# Sequence changes in a nanobody against a YolD-like family protein

## The two chains and the site

The target is a YolD-like family protein from Schinkia azotoformans, and the sequence used may be one domain of it.

Target sequence: MIKDRGTKKWVAMMLPEHVGMVKQSWKDAEKLPKPILDEQALEEIERSILEANETKSELIITYWENGAFKNIIGHVHSIITHQKAIRIEDKFEMRHTVKFSDIIDIRLN

The binder is a nanobody, a single antibody domain that reaches its target mainly through three loops, CDR1, CDR2 and CDR3.

Starting nanobody: QVQLVESGGGLVQPGRSLRLSCAASGYTGSFLLMAWYRQAPGKQRELVASILSGGNTYYADSVKGRFTISRDNGKNTVYLQMNSLKPEDTAVYYCNVGIRGYWGQGTQVTVSS

The predicted pose of the binder on its target:
């Protein structure tokens, strides 16, 4: 049996379902898992919120949402105990609610 | 590791008072928030009262004017003064502290004639 080298490489390149499957796999691989914070990191986040609320300082909050990390920059508007969440007001006076469990990092600005 | 010790529960007659305490140990900072929840048999756990480190308080409508929450930041301790107790206040009371929401083991409050 004799192989034609040129034919084999063209057949592999002409399978569109492989391209579609690879693109879907890359999108799934781009989703980041939600980090598990240790107790020291959680203590530092709580301390930063306490300080920012007392001093009325601006916060930079990094949080996880649906496989991605996002940032909010603003001031503490309120603490919502029953939702276990913080409400942040940005410079456009837009309010954002972030659950404590979704916060990854906080910095005072 | 944070540990919570609740106390002050018991059996009392309607109209009487109890004072609950919850002391947190194993934490060197202050908690942003401290709260009391309760769970009656066959019911979901519900928020009773909360207090922020700055002193702002919240009360469920069913307890307003009868219950008072307070905290001692130096001792990382939260209190619930429960006055004019009613049979409907019968539940296991749990403290819940910090942004992580550490739970105590609960203390039984029973209000019955």
């Amino acid at each position: 049996m004799i192989k034609d080298r040129g034919t084999k490489k063209w057949v592999a390149m002409m399978l569109p379902e492989h391209v579609g499957m690879v693109k879907q796999s890359w999108k799934d691989a781009e989703k980041l898992p939600k980090p598990i914070l240790d107790e020291q990191a959680l203590e530092e986040i709580e301390r930063s919120i306490l300080e920012a609320n007392e001093t009325k300082s601006e916060l930079i909050i990094t949080y996880w949402e649906n496989g991605a990390f996002k940032n909010i920059i603003g001031h503490v508007h309120s603490i919502i105990t029953h939702q276990k969440a913080i409400r942040i007001e940005d410079k456009f006076e837009m309010r954002h609610t972030v659950k404590f469990s979704d916060i990854i990092d906080i910095r005072l600005n | 590791q944070v540990q919570l010790v609740e106390s002050g529960g018991g059996l009392v007659q309607p109209g009487r008072s109890l004072r609950l305490s919850c002391a947190a140990s194993g934490y060197t900072g202050s908690f942003l928030l401290m709260a009391w929840y309760r769970q009656a048999p066959g019911k979901q756990r519900e928020l009773v009262a909360s207090i922020l480190s700055g002193g702002n308080t919240y009360y469920a409508d069913s307890v307003k004017g009868r219950f008072t929450i307070s905290r001692d930041n130096g001792k990382n301790t939260v209190y619930l003064q429960m006055n004019s107790l009613k049979p409907e206040d019968t539940a296991v009371y749990y403290c819940n502290v910090g942004i992580r929401g550490y739970w105590g083991q609960g203390t039984q409050v029973t209000v019955s004639s």

Residues are numbered sequentially along each chain, not by an antibody scheme. Structures and outcomes alike are computed, not measured: each shift in binding reflects how a structure prediction model scores that variant's interface. Every variant is built from the working design, the best predicted so far, and replaces it only if it is predicted to bind better.

The target's site combines helices and strands. One helix supplies acidic residues, Glu39, Glu43 and Glu46, interspersed with greasy ones, Leu42, Ile45, Ile49 and Leu50. Nearby lie Ile79, Thr81, His82, Lys84 and Phe100. In the starting model, the nanobody's CDR1 places Tyr27 against the target's Glu43 and Glu46, and Leu32 and Leu33 over its greasy surface. Ser50 and Leu52 of CDR2 meet the target's Thr81 and Ile79. In CDR3, Ile99 packs among the target's Ile45, Glu46 and Phe100, Arg100 forms a salt bridge with its Glu39, and Tyr102 hydrogen-bonds to that same glutamate.

## Y27G

Y27G, in CDR1, is predicted to leave binding about the same, so the working design keeps its tyrosine. Tyr27 packs on the target's Glu43 and hydrogen-bonds to its Glu46. Glycine has no side chain to do either, and only a slight touch on Glu43 remains. The likely reading is that these tyrosine contacts add little to the predicted binding in this context.

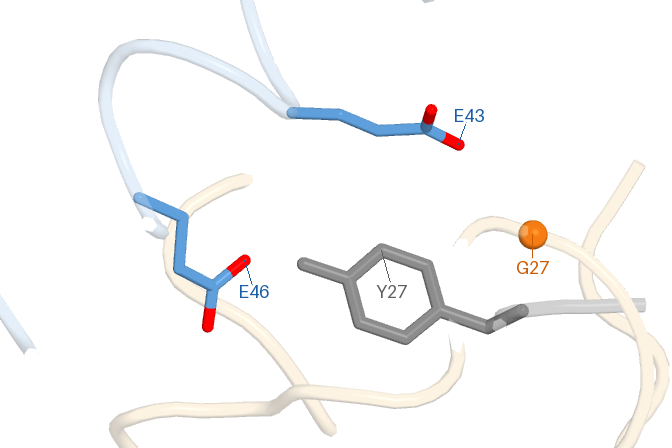
Y27G beside the target's Glu43 and Glu46, with the old side chain in gray, the new residue in orange and the target in blue. Only one of the repeated predictions is pictured each time, with dashes for its possible hydrogen bonds; only those that persist from model to model count as bonds in the text.

## Y27D/N96F

Y27D in CDR1 and N96F in CDR3, made together, are predicted to weaken binding greatly, and the working design stands. Tyr27 sits by the target's Glu43 and Glu46, while Asn96 only grazes its Lys84. The model does not place this variant reliably, so its new contacts cannot be read. An aspartate facing two glutamates would probably be repelled, like charge against like, but the pair does not show how much of the loss belongs to N96F.

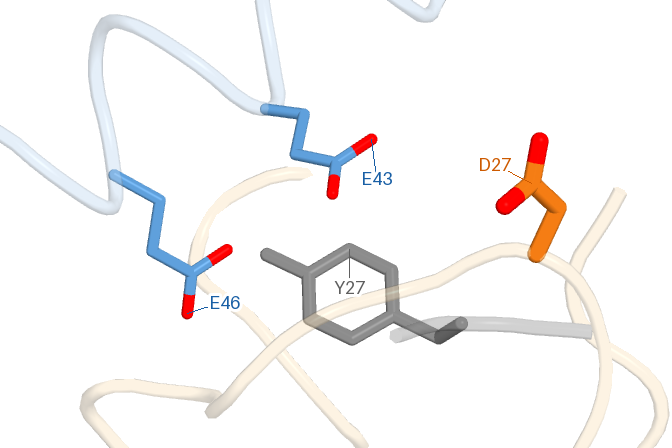
Y27D, laid onto the earlier design's pose, near the target's Glu43 and Glu46.

## L33Q/G98H

Combining L33Q in CDR1 with G98H in CDR3 is predicted to weaken binding by a wide margin, and neither change is kept. Leu33 packs on the target's Phe100, and Gly98 lies lightly against its Glu46. Again the variant has no trustworthy placement. Polar glutamine is probably a poor replacement for leucine beside a phenylalanine, though the histidine could be responsible for some or all of the drop.

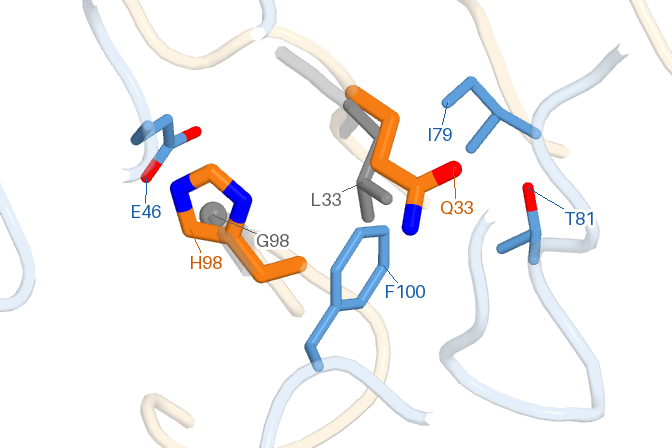
L33Q and G98H, laid onto the earlier design's pose, with the target's Glu46, Ile79, Thr81 and Phe100.

## A35F/I99S

The double variant A35F/I99S, which alters CDR1 and CDR3, is predicted to weaken binding, and the working design is unchanged. Ala35 has no lasting contact with the target. Ile99 is far more engaged: it packs on the target's Ile45, Glu46 and Phe100, and its backbone hydrogen-bonds to Glu46. Serine is smaller and more polar, so it probably fills this greasy contact less well. The uncertain pose and the added bulk at position 35 leave the cause open.

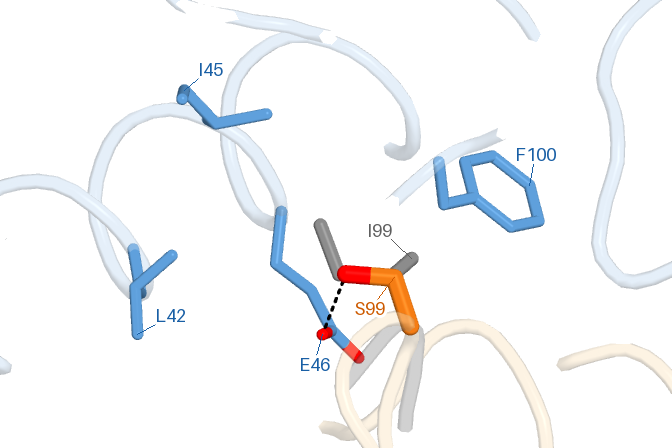
I99S near the target's Leu42, Ile45, Glu46 and Phe100.

## T28S/N96Y

T28S in CDR1 together with N96Y in CDR3 is predicted to strengthen binding, and both changes enter the working design. Thr28 makes slight contact with the target's Glu43, which Ser28 does not hold. Asn96 merely grazes the target's Lys84, whereas Tyr96 packs on it. Elsewhere, the nanobody's Ser53 now packs on the target's Leu50. The larger aromatic side chain plausibly offers the lysine more surface, although T28S is not tested apart from it.

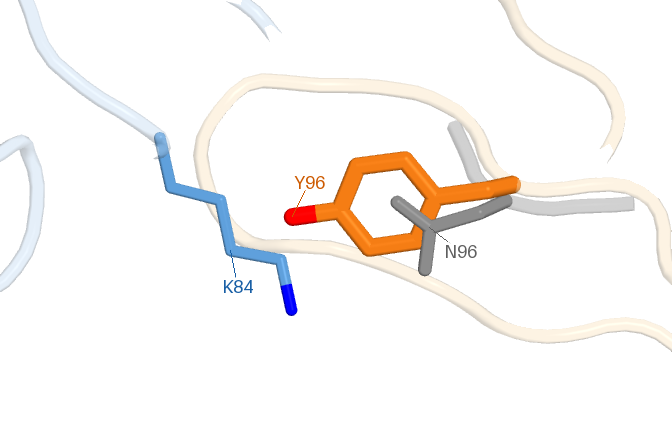
N96Y beside the target's Lys84.

## Y27R/F31H

Y27R and F31H, both in CDR1, are together predicted to weaken binding greatly, so the working design keeps Tyr27 and Phe31. Tyr27 packs on the target's Glu43 here, and Phe31 lightly touches its Glu46 and Leu50. On charge alone, an arginine near two glutamates looks promising. The contacts do not explain why the prediction goes the other way: the pose is unreliable, and the two changes are not separated.

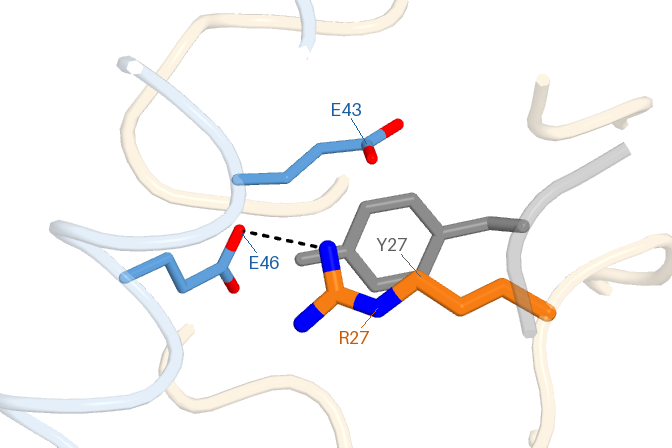
Y27R near the target's Glu43 and Glu46.

## F31T

F31T, a single change in CDR1, is predicted to weaken binding greatly, and it is not carried forward. Thr31 keeps the same light touch on the target's Glu46 and Leu50 that Phe31 has. The differences appear elsewhere: Tyr27 no longer packs on the target's Glu43, Arg100 loses its salt bridge with Glu39, and Leu33 packs on Thr81 instead of Phe100. Phe31 may therefore matter less for its own contacts than for its bulk, which could help support the neighboring binder residues.

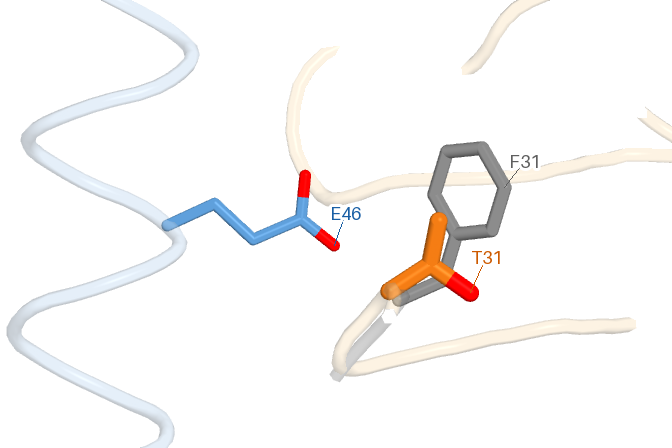
F31T near the target's Glu46.

## L33F

With L33F, in CDR1, the nanobody is predicted to strengthen binding, and Phe33 joins the working design. Leu33 packs on the target's Phe100; Phe33 does so too and adds packing on Thr81. Arg100 also gains packing on the target's Glu39, while Leu47 gives up packing on Thr81 and Ser53 on Leu50. The larger aromatic ring probably covers more of this mostly greasy patch, enough to outweigh those losses in the prediction.

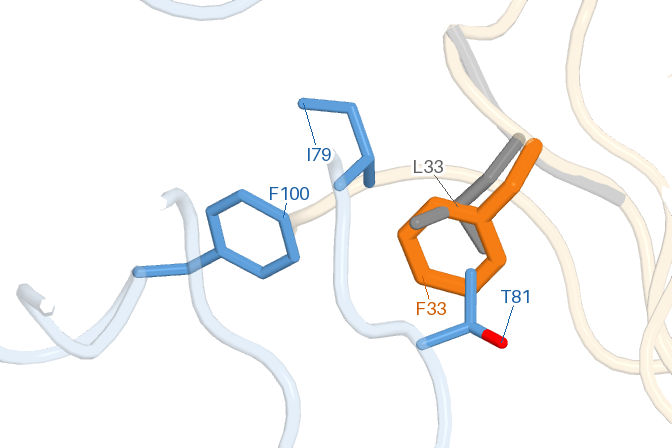
L33F among the target's Ile79, Thr81 and Phe100.

## R100N

Replacing the CDR3 arginine in R100N is predicted to weaken binding greatly, and Arg100 stays. It packs on the target's Glu39 and Leu42 and forms a salt bridge with Glu39. Asn100 keeps only the packing on Leu42. A new hydrogen bond from the nanobody's Tyr27 to the target's Glu46 does not compensate. Asparagine is shorter and uncharged, so it cannot replace the arginine's attraction to an acidic helix, which is the likeliest reason for the loss.

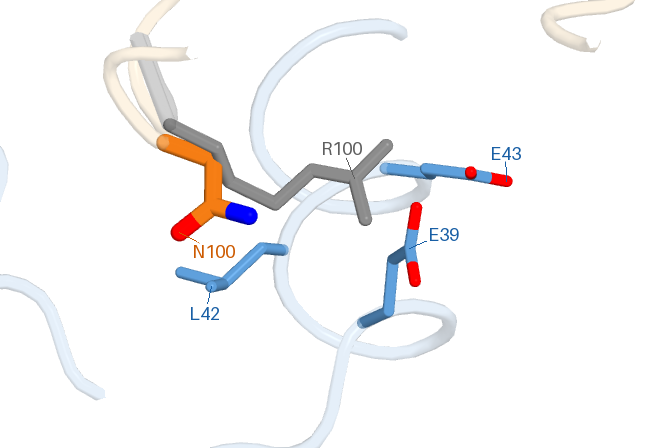
R100N facing the target's Glu39, Leu42 and Glu43.

## S30P/L52G

S30P in CDR1 and L52G in CDR2, taken together, are predicted to strengthen binding, and the working design now carries Pro30 and Gly52. Pro30 touches the target's Leu50 as lightly as Ser30 does. Leu52 packs on the target's Ile79, while Gly52 just brushes Thr81. Around them, the side chain of Asn56 gains a hydrogen bond to the backbone of the target's Ile79, and Tyr102 gains one to Glu43; Ser50 loses packing on Thr81, and Ile99 on Ile45. The gained hydrogen bonds may repay the lost packing, but the pair does not reveal which change helps.

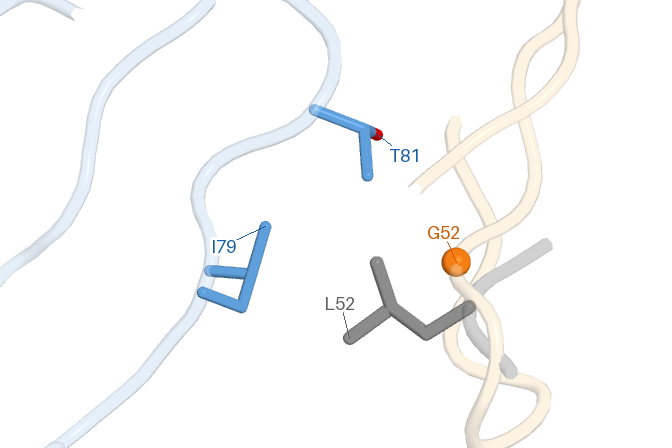
L52G near the target's Ile79 and Thr81.

## P30S/G98P

P30S, which restores the original CDR1 serine, and G98P in CDR3 are together predicted to weaken binding greatly. The working design keeps Pro30 and Gly98. Both residues make only slight contact, Pro30 with the target's Leu50 and Gly98 with its Glu46. The model is unsure of the variant's pose, so contacts give no explanation. Proline is more rigid than glycine and may not suit the loop here, but this pair cannot separate that from the loss of Pro30.

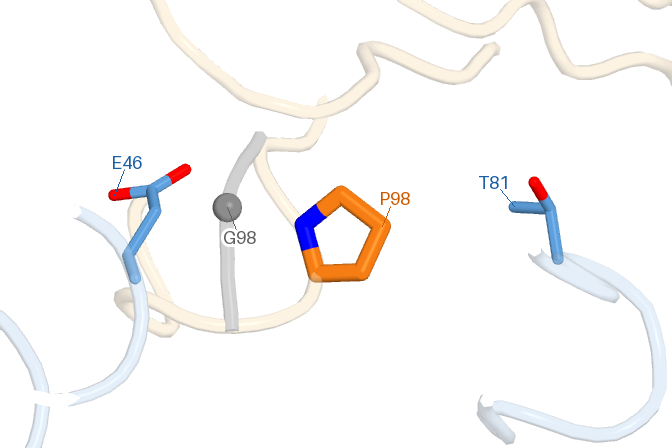
G98P near the target's Glu46 and Thr81.

## P30L/F33W

The CDR1 pair P30L/F33W is predicted to weaken binding, leaving the working design as it is. Locally, little seems lost: Leu30 packs on the target's Leu50, which Pro30 only touches, and Trp33 packs on Thr81, Lys84 and Phe100 just as Phe33 does. Arg100 even gains a salt bridge with the target's Glu46. However, the hydrogen bonds from Asn56 to the backbone of Ile79, from the backbone of Ile99 to Glu46, and from Tyr102 to Glu43 all disappear. Tryptophan's extra size may disturb the fit, though Leu30 could do so as well.

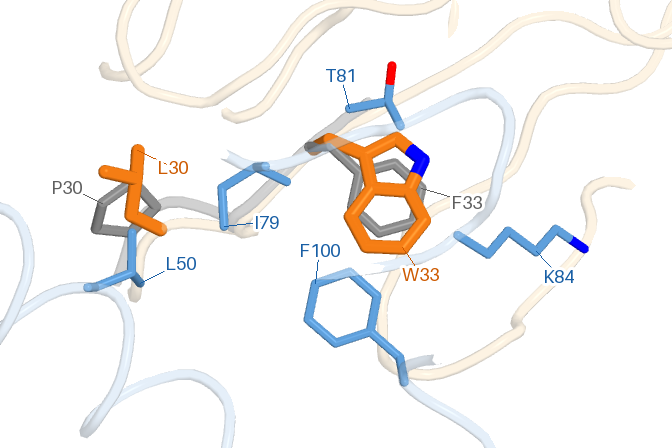
F33W and P30L with the target's Leu50, Ile79, Thr81, Lys84 and Phe100.

## R100T/Y102G

R100T and Y102G, both in CDR3, are jointly predicted to weaken binding by a large margin, and neither is adopted. In the working design, Arg100 packs on the target's Leu42, while Tyr102 packs on Glu39 and hydrogen-bonds to both Glu39 and Glu43. The variant is not placed with confidence. Threonine lacks arginine's charge and length, and glycine has no side chain to replace the tyrosine, so both changes probably remove useful contact with the acidic helix. Their shares remain unknown.

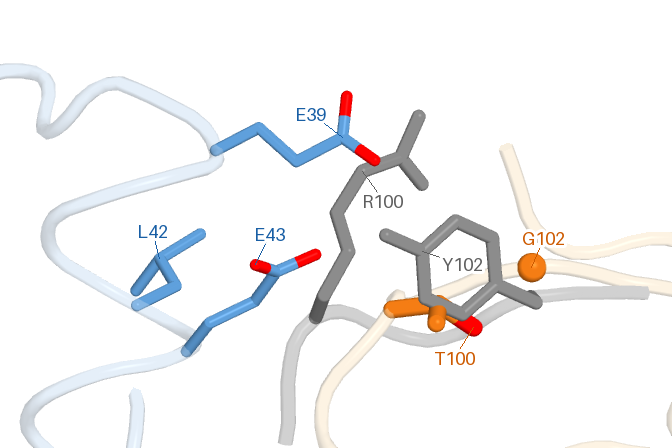
R100T and Y102G, laid onto the earlier design's pose, near the target's Glu39, Leu42 and Glu43.

## G98P

G98P alone, in CDR3, is predicted to weaken binding greatly, and Gly98 remains. This time Pro30 is untouched, so the proline at position 98 is costly by itself in this background. Gly98 only skims the target's Glu46, and the variant's pose is too uncertain to show what fails. Proline's rigidity may force the loop away from a shape that glycine permits.

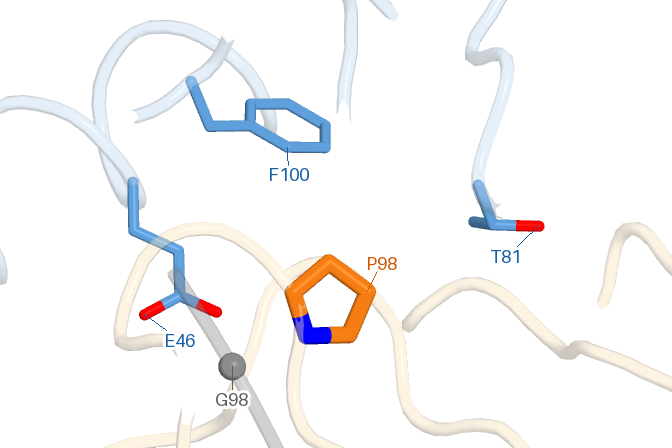
G98P near the target's Glu46, Thr81 and Phe100.

## Y27L/S50G

Y27L in CDR1 with S50G in CDR2 is predicted to weaken binding greatly, and both original residues are retained. Leu27 has no lasting contact with the target, whereas Tyr27 packs on its Glu43. Ser50 hydrogen-bonds to the target's Thr81, which Gly50 can only brush. Tyr102 also loses packing on Glu39 and its hydrogen bond to Glu43, while Ile99 gains packing on Ile45. The loss of polar contacts is a plausible cause, but the two changes are not separated.

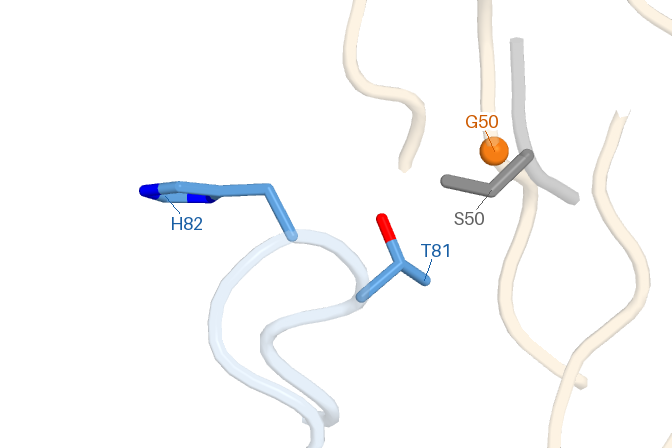
S50G near the target's Thr81 and His82.

## G52L/G98P

G52L, which restores the CDR2 leucine, and G98P in CDR3 are together predicted to strengthen binding, and both enter the working design. Leu52 packs on the target's Ile79, where Gly52 only touches Thr81, and Pro98 packs on Phe100. Pro30 now packs on Leu50, Phe33 on Ile79 and Ser50 on Thr81. In exchange, three hydrogen bonds go: Asn56 to the backbone of Ile79, Tyr96 to Lys84, and the backbone of Ile99 to Glu46. Wider greasy contact probably outweighs them. Since G98P alone is predicted to be harmful with Gly52, its effect appears to depend on the residue at position 52.

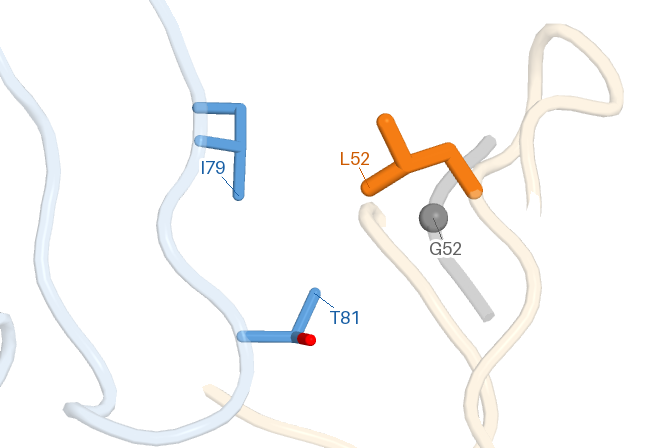
G52L near the target's Ile79 and Thr81.

## S53T/Y58E

S53T and Y58E, both in CDR2, are together predicted to weaken binding, so the working design keeps Ser53 and Tyr58. Thr53 packs on the target's Leu50, which Ser53 only touches, and Glu58 hydrogen-bonds to Thr81 and His82 where Tyr58 packs on His82. Pro30 loses its packing on Leu50. Giving up the aromatic contact with the histidine may matter, but the contacts do not settle the result.

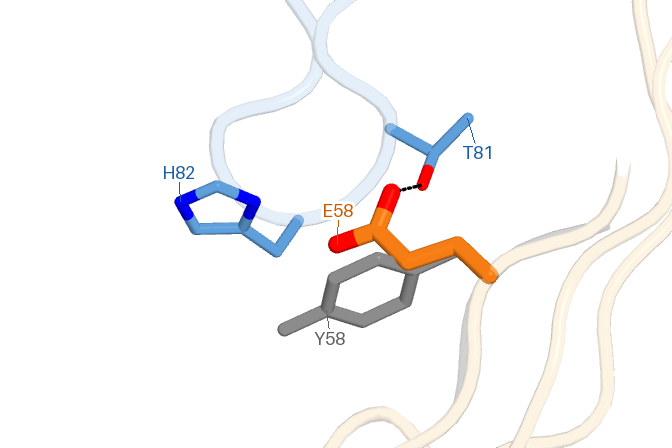
Y58E near the target's Thr81 and His82.

## The final design

The overall best is the design carrying T28S, S30P, L33F, N96Y and G98P, with leucine back at position 52. It is predicted to bind far more strongly than the starting nanobody, in a confidently modelled pose.

Final nanobody: QVQLVESGGGLVQPGRSLRLSCAASGYSGPFLFMAWYRQAPGKQRELVASILSGGNTYYADSVKGRFTISRDNGKNTVYLQMNSLKPEDTAVYYCYVPIRGYWGQGTQVTVSS

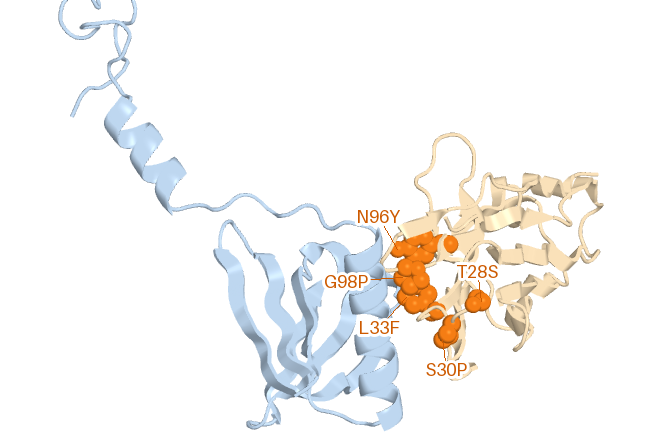
The whole final complex, with the target in pale blue, the binder in pale orange and the side chains that differ from the start as orange spheres.

## What this target wants from a binder

The predictions favor a greasy center with charged and polar contacts at its edge. Phenylalanine suits position 33, against the target's Ile79, Thr81 and Phe100; glutamine and tryptophan fare worse there, though only in pairs. Leu32 and Ile99 fill the neighboring greasy surface, and the one test of serine at 99 is also paired. Phe31 is worth keeping despite its slight contact, since F31T alone is predicted to be costly.

Toward the acidic helix, position 100 calls for a long, positive side chain: arginine pairs with the target's Glu46 in the final model, and asparagine alone is predicted to be much worse. Tyr102 supports it with a hydrogen bond to Glu39. Position 27 is less clear, because glycine is tolerated while aspartate, arginine and leucine appear only in losing pairs. Tyrosine at 96 suits the target's Lys84, with T28S sharing the credit.

Position 98 carries a lesson about context: proline is predicted to hurt beside Gly52, yet belongs to a better design beside Leu52. The predictions therefore favor judging loop changes together, and avoiding lost charge at 100, lost bulk at 31 and polar replacements in the greasy center.